# Shaping a minibinder against a bacterial DUF985 protein

The starting design is a 68-residue minibinder with both strand and helix in its fold, and it has no reliably defined position on its target, a bacterial DUF985 domain-containing protein. Every structure and binding outcome described here is computed, and none is measured.

Starting binder: MSSKYKYRMRLRLAFRNRSGEIREYERVFEGDDEEALLEWVEENAAYFVAFPPGPGDELVELTIERIN

Target: MTGAGESEAARLIADLALAPHPEGGWYRETWRADAADGARPSGTAILFLLEEGQRSHWHRVDATEIWLWHAGSPLRLSVAGGDGGEDDAGEEVREVRLGGDLLAGEIPQYVIAPHRWQAAAADRGWALVSCVVSPGFRFEGFELAPPGWSPDGA

In silico complex, binder last:
Amino acid sequence: MTGAGESEAARLIADLALAPHPEGGWYRETWRADAADGARPSGTAILFLLEEGQRSHWHRVDATEIWLWHAGSPLRLSVAGGDGGEDDAGEEVREVRLGGDLLAGEIPQYVIAPHRWQAAAADRGWALVSCVVSPGFRFEGFELAPPGWSPDGA
Amino acid sequence: MSSKYKYRMRLRLAFRNRSGEIREYERVFEGDDEEALLEWVEENAAYFVAFPPGPGDELVELTIERIN
Repeated sequence: MTGAGESEAARLIADLALAPHPEGGWYRETWRADAADGARPSGTAILFLLEEGQRSHWHRVDATEIWLWHAGSPLRLSVAGGDGGEDDAGEEVREVRLGGDLLAGEIPQYVIAPHRWQAAAADRGWALVSCVVSPGFRFEGFELAPPGWSPDGA
Repeated sequence: MSSKYKYRMRLRLAFRNRSGEIREYERVFEGDDEEALLEWVEENAAYFVAFPPGPGDELVELTIERIN
């Protein structure tokens, strides 16, 4: 809740016409591919802003999800599980820093295979990303984990 | 179908698309703590209200019920 970071996030929310997300954060769908009636779109994309201290809780989707960092502080992206549905070891969590400082080991883009658990935290300041899902997002393919749950029990 | 969990709840959603057609979606959730289970189901419902199945879809029904 610092003045400079708070002011920057508020300006971006307004300038990008982002709407509040019921779970926290701010978003706008920027693209949904055309599809025949009843067919699944080839992809969907949103802009997503997390203010400092906000999170995207553990969830998984039945499609590829790509996180693309755009601006702000590095975002901590956590990914768990094997190649979806794999039950032998879903206990290990890998963390990735999404950001622009490539020489410090941040990466600007990360691809998550279908069915892998994922979560994100803006613990260093606000962060602006895109989230792309391909094939496009659908209710049947989304799973939000119970409150307080984590894939490794830690 | 039998379950090893103490409680089962059904989330049912109905959306009206741009042509007026209603499509229904449902998902079953299970758990041993009824209050925590309800909270989890409600969080899922909020997510899908924010991200409707198709562009311009409007929510017309949302129900959560214990089914065991």

Each candidate is made from the running best and compared with it. Mutations are always in the binder, and target residues are identified as such.

## 1. E39→W/N44→W

Two polar residues of helix 1, neither with an assignable target contact, become tryptophans. The candidate ranks lower than the starting design. Its placement is still uncertain, so added aromatic bulk here appears insufficient to establish an interface.

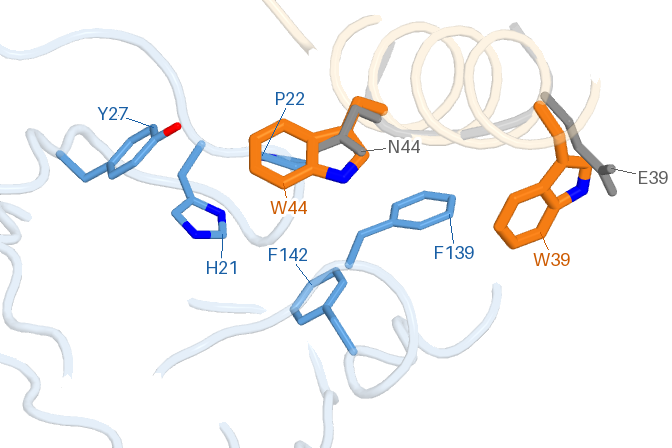
N44→W/E39→W near target H21, P22, Y27, F139 and F142, with the old binder laid onto the new pose (old side chains gray, new ones orange, target residues blue). The close-ups each come from a single predicted structure, whose polar contacts are dashed; only those that persist from model to model count as bonds in the text.

## 2. R27→K/E43→L

Lysine keeps the positive charge of R27 in strand 2, while leucine removes the negative charge of E43 in helix 1. Neither original residue has dependable contacts. Predicted affinity increases, and this becomes the running best.

The binder now has a well-defined position. K27 lies against target F139 and hydrogen-bonds to the backbone of target F139 and F142, while L43 rests on target P22, E23 and L144. Leucine plausibly suits this partly nonpolar, partly acidic patch better than glutamate, although the two contributions cannot be separated.

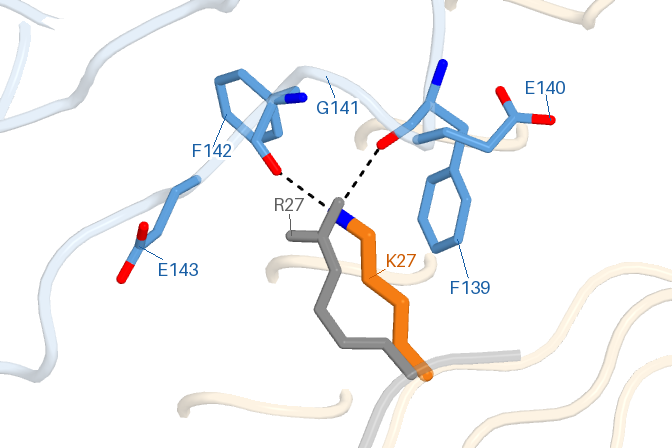
R27→K beside the target segment from F139 to E143.

## 3. L11→R/A50→I/F51→I

L11 in strand 1 has no consistent target partner. A50 in helix 1 meets target P22 and makes a backbone hydrogen bond to target Y27, and F51 in the following loop lies against target Y27 and F137. With all three replaced, the candidate is predicted to bind more weakly. It can no longer be placed reliably. Branched isoleucines may fit this surface poorly, or the new charge may disturb the strand.

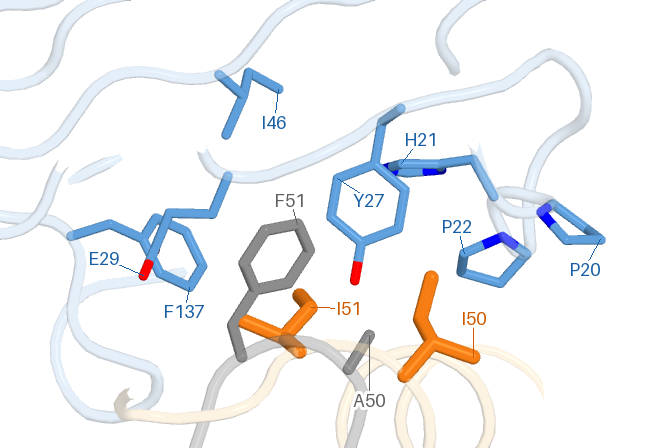
F51→I/A50→I with target residues including P22, Y27 and F137.

## 4. Y25→N/F51→Y

Y25 in strand 2, which contacts target E140, shrinks to asparagine, and F51 gains a hydroxyl on the ring that meets target Y27 and F137. The pair ranks lower. The binding position becomes uncertain, leaving no contacts to explain the loss.

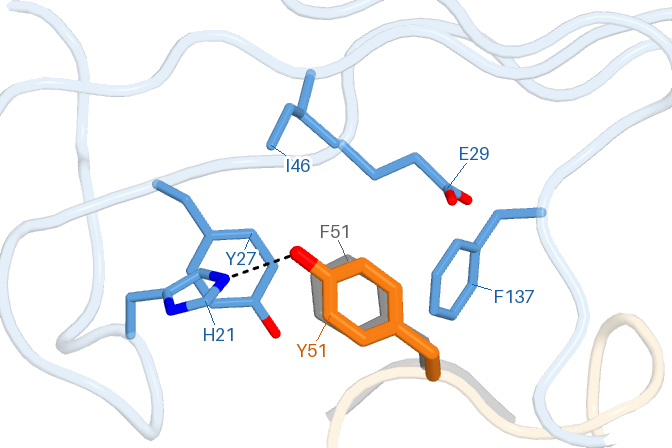
F51→Y among target H21, Y27, E29, I46 and F137.

## 5. A36→L/W40→Y/F48→A

All three sites belong to helix 1. A36 grazes target P147, F48 rests on target F139, and W40 covers target A145, P146 and P147 while hydrogen-bonding to the backbone of target L144. Predicted affinity decreases sharply, and the complex loses its definition. Tyrosine may be unable to reproduce both the breadth and the hydrogen-bond geometry of the indole, though its effect is not isolated.

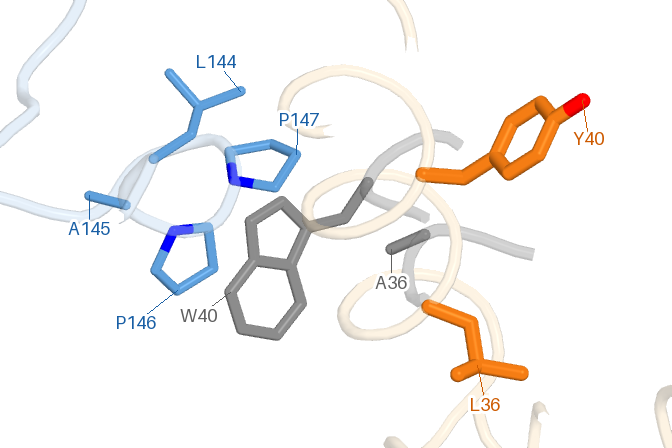
W40→Y/A36→L near target L144 to P147, with the variant laid onto the earlier design's pose.

## 6. K27→M/W40→L/N44→W

K27 and W40 both hydrogen-bond to the target backbone, whereas N44 only brushes target F139, F142 and L144. This candidate is expected to be a much weaker binder. No dependable arrangement emerges. Neither the methionine nor the leucine side chain can donate a hydrogen bond, a likely cost, and tryptophan at position 44 may add crowding.

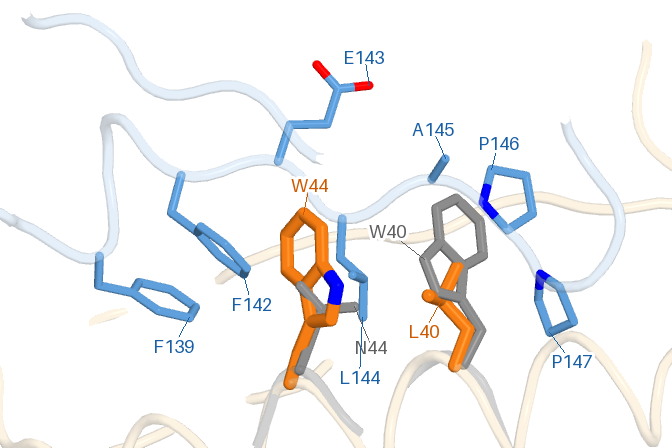
N44→W/W40→L near target F139, F142 and L144 to P147, with the variant laid onto the earlier design's pose.

## 7. Y25→V/A46→G/F48→A

Three side chains shrink: Y25 against target E140, A46 of helix 1 against target P22, and F48 against target F139. The candidate is predicted to bind far more tightly, and all three mutations are carried forward.

V25 contacts both target F139 and E140, A48 still meets target F139, and G46 only skims target P22. Removing bulk may let the strand and helix settle more closely around the target's F139 ring, but the gain belongs to the set as a whole.

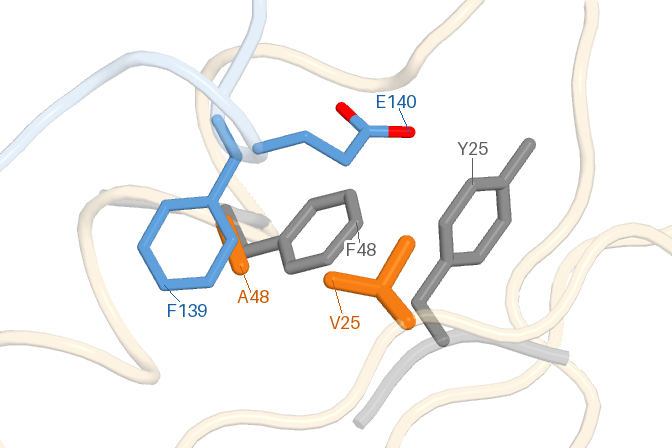
Y25→V/F48→A beside target F139 and E140.

## 8. A14→K/A36→L

Neither A14 in strand 1 nor A36 makes a persistent target contact in the running best. Enlarging both leaves predicted affinity essentially unchanged, and the mutations are not kept. K14 finds no partner and L36 just reaches target P147, consistent with both lying outside the main interface.

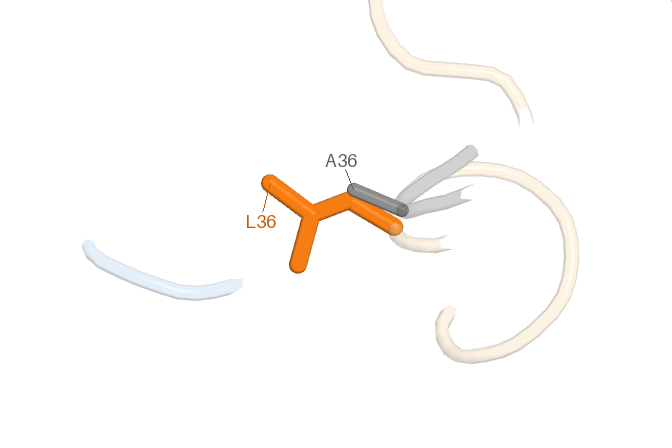
A36→L, with no target residue close enough to be drawn.

## 9. A48→Y/F51→K

Tyrosine replaces the alanine facing target F139, and lysine replaces the phenylalanine on target Y27 and F137. The result ranks far lower. Its position on the target is unresolved. Renewed bulk at position 48 and a charge in place of a nonpolar ring at position 51 are both plausible causes.

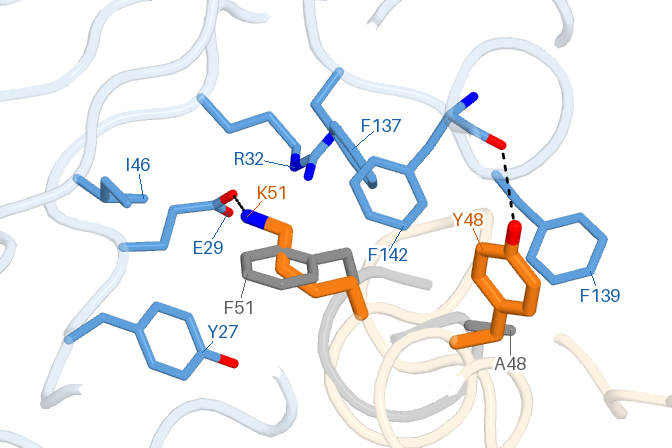
F51→K/A48→Y with target residues including Y27, F137 and F139.

## 10. R23→Y/N44→S/G46→L

R23 in strand 2 lightly touches target G38 and E140, N44 now sits against target F139, and G46 skims target P22. Much weaker binding is predicted for the triple mutant. Y23 has no stable partner, S44 makes only glancing contact with target F139 and L144, and L46 presses on target P22. Serine may be too short to support the target's ring, while leucine may hold the helix away from the surface.

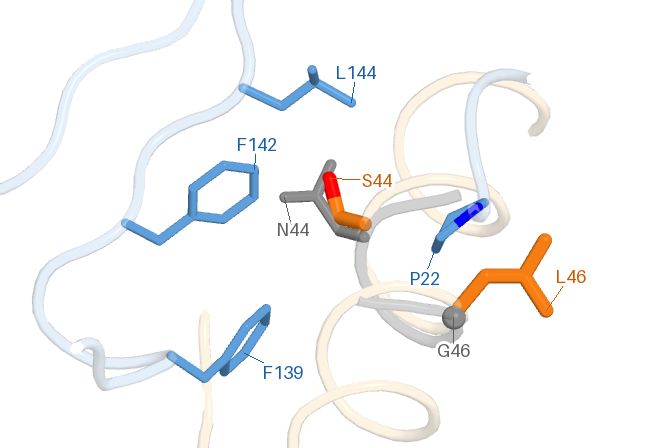
N44→S/G46→L near target P22, F139, F142 and L144.

## 11. W40→N/G46→P/A50→F

W40 spans target A145 to P147 and hydrogen-bonds to the backbone of target L144 and A145, while G46 and A50 face target P22. Predicted affinity decreases steeply, and the binder has no clear docking position. Losing the indole, putting proline in a helix and enlarging position 50 could each contribute.

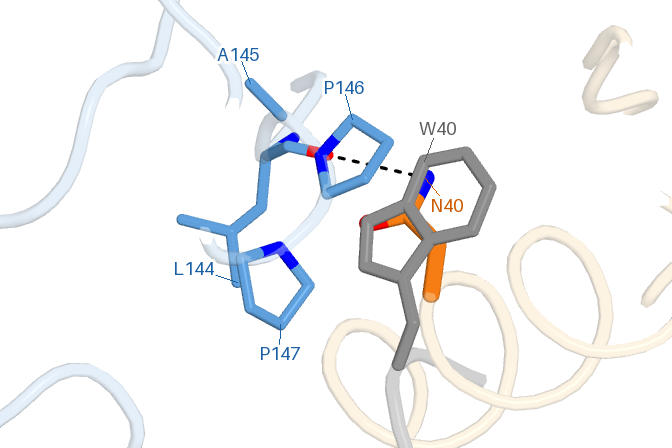
W40→N beside target L144, A145, P146 and P147.

## 12. K27→R/A48→F

Two starting residues return. Both K27 and A48 touch target F139, and K27 also bonds to the backbone of target F139 and F142. The candidate ranks far lower.

R27 and F48 preserve these particular contacts, but L11 and N44 lose theirs with target F139, and binder S19 loses a hydrogen bond to target D37. The larger side chains may keep their own partners at the price of displacing the rest of the binder.

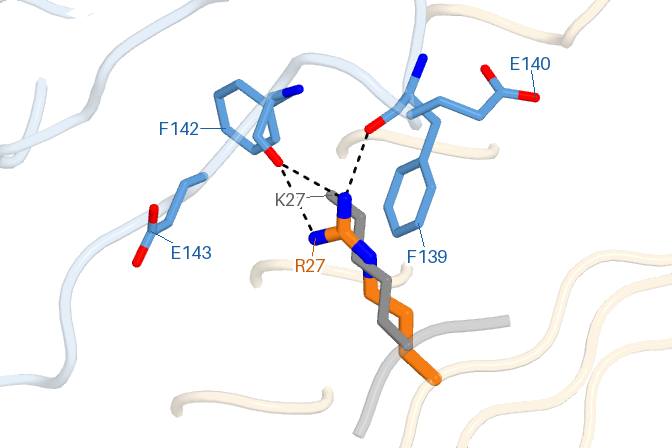
K27→R with target F139, E140, F142 and E143.

## 13. A36→L/G56→D

A36 and the loop residue G56 both lack a regular target contact. This candidate is expected to be a stronger binder, and it becomes the running best. L36 only grazes target P147 and D56 finds no steady partner, so the contacts do not explain the gain. The neutral result of candidate 8, which shares A36→L, hints at a role for D56, but A14→K confounds that comparison.

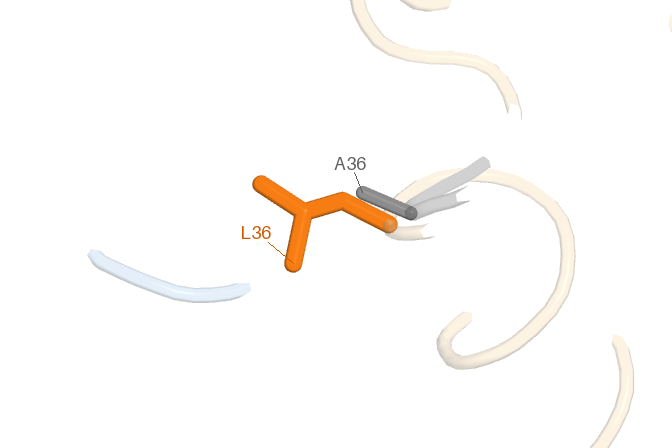
A36→L, shown without target residues because none lies near enough.

## 14. L43→D/Y47→E

Two helix 1 residues become acidic. L43 rests on target L144, while Y47 reaches target H21, P22, E23, F139, F142 and L144 and hydrogen-bonds to target E23. The candidate is predicted to bind far more weakly.

D43 scarcely reaches target L144 and P147. E47 contacts target F137, F139 and F142 but brings its charge close to target E23. Binder E39 gains contact with target P147, while W40 loses its bond to the backbone of target A145. Charge repulsion and reduced hydrophobic coverage are the likely costs.

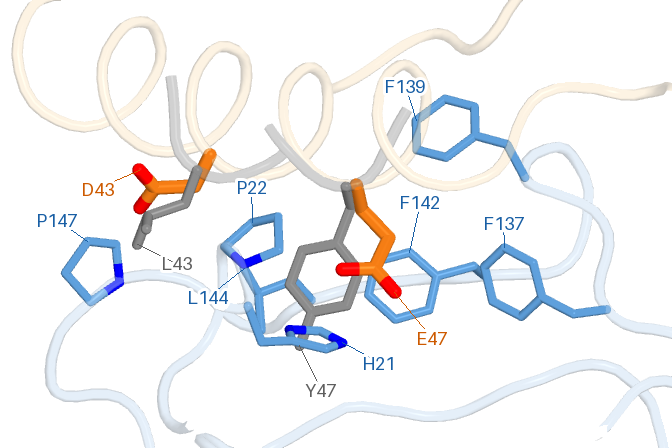
Y47→E/L43→D with target residues including H21, P22, F139, F142 and L144.

## 15. L11→I/R23→T/A48→S

L11 and A48 both lie against target F139, and R23 now has no lasting target contact. A large decrease in predicted affinity follows. S48 still meets target F139, but neither I11 nor T23 engages the target, and binder P52 loses its backbone hydrogen bond to target R32. The site around target F139 may be sensitive to small changes in branching or polarity.

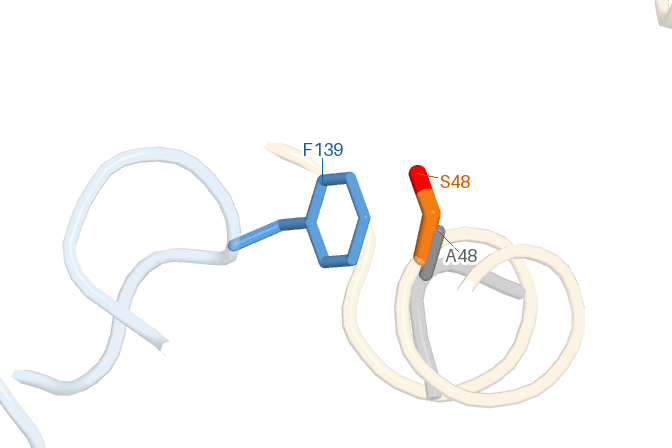
A48→S beside target F139.

## 16. K27→H/A50→M

K27 bonds to the backbone of target F139 and F142 and lies along target F139 and E140. A50 touches target P22 and makes a backbone bond to target Y27. Their replacement gives a candidate that ranks much lower.

H27 retains only contact with target F139, and M50 meets target H21, P22 and Y27 without the hydrogen bond. L11 and N44 also leave target F139, and V25 leaves target E140. Histidine probably lacks the reach of lysine, while methionine may shift the helix.

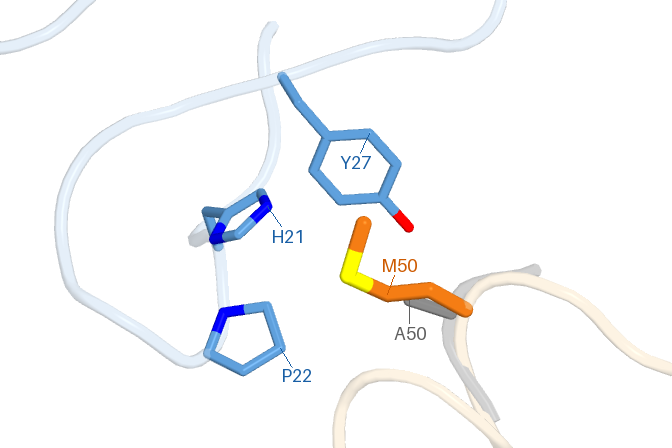
A50→M near target H21, P22 and Y27.

## 17. F51→L/P55→K

Both sites are in the loop, with F51 on target Y27 and F137 and P55 against target R32. Predicted affinity decreases. L51 keeps only target F137, and K55 hardly meets target R32. Leucine seems too small to bridge the two aromatic rings, and lysine is an unfavorable neighbor for a positive arginine.

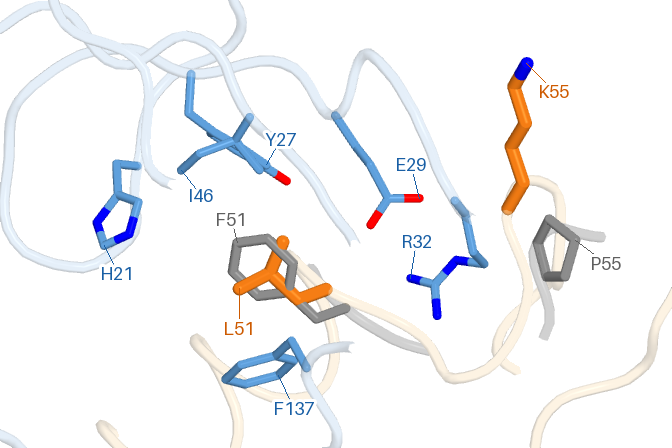
F51→L/P55→K with target residues including Y27, R32 and F137.

## 18. A50→V/F51→W

Larger hydrophobic residues replace A50, beside target P22 and Y27, and F51, on target Y27 and F137. A much weaker binder is expected. V50 touches target Y27 without the backbone bond, and W51 spreads across target P22, Y27 and F137. Meanwhile, binder P52 and P53 lose their backbone hydrogen bonds to target R32, suggesting that the extra volume moves the loop.

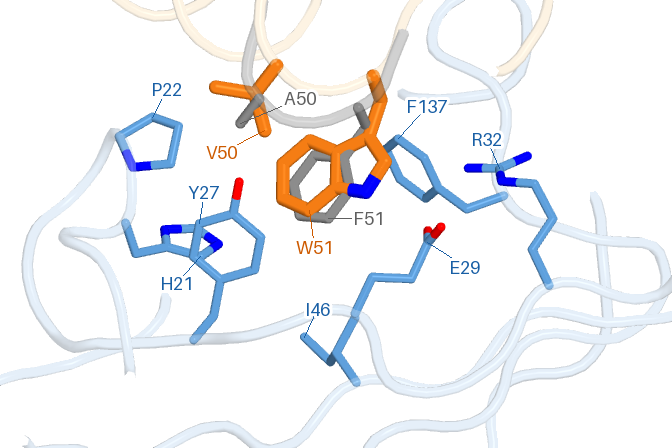
F51→W/A50→V with target residues including P22, Y27, R32 and F137.

## 19. L43→W/P55→L

L43, on target L144, becomes tryptophan, and P55, on target R32, becomes leucine. The candidate ranks lower. W43 reaches target E23, H57, L144 and P147, and L55 stays against target R32, so the contacts offer no clear explanation. Crowding by the indole or a more flexible loop might be responsible.

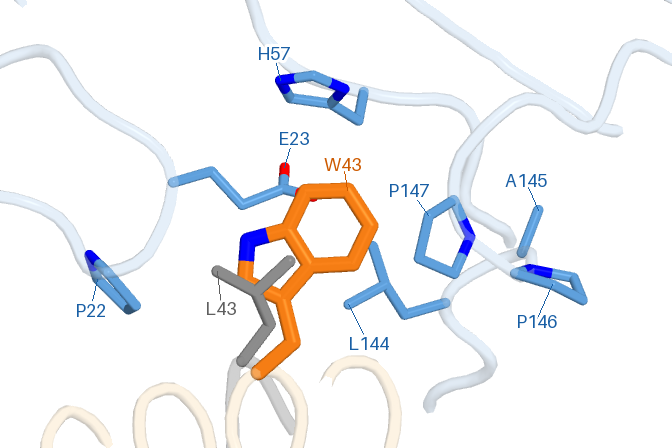
L43→W with target residues including E23, H57, L144 and P147.

## The resulting design and the target's preferences

Candidate 13 is the best overall and ranks far higher than the starting design. It carries Y25→V/R27→K/A36→L/E43→L/A46→G/F48→A/G56→D, and its interface is predicted with confidence.

Final binder: MSSKYKYRMRLRLAFRNRSGEIREVEKVFEGDDEELLLEWVELNAGYAVAFPPGPDDELVELTIERIN

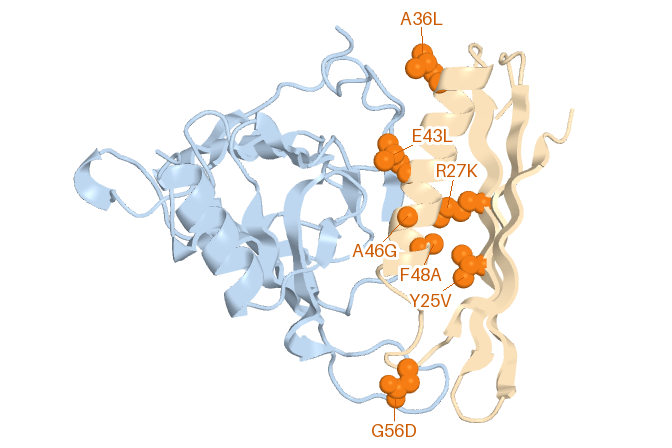
The final complex, with the target pale blue, the binder pale orange and side chains that differ from the start as orange spheres.

The predictions favor a close fit around target F139, formed by binder L11, V25, K27, N44, Y47 and A48. Compact side chains are preferred at positions 25 and 48, together with a lysine at 27 that reaches the target backbone. Three aromatic binder residues extend the interface: W40 covers target L144 to P147 and bonds to its backbone, Y47 bridges the target's H21 to E23 and F139 to L144 segments, and F51 spans target Y27 and F137. Leucine suits position 43, small residues suit 46 and 50 beside target P22, and the loop prolines at 52, 53 and 55 engage target R32.

Because every candidate combines mutations, these preferences for individual positions remain inferences. Taken together, the predictions disfavor acidic residues at 43 and 47, replacement of W40 or F51, and added bulk at 44, 46, 48 or 50. They favor side chains sized to let the strands, helix and loop all meet the target at once, even where a larger residue would make more contacts of its own.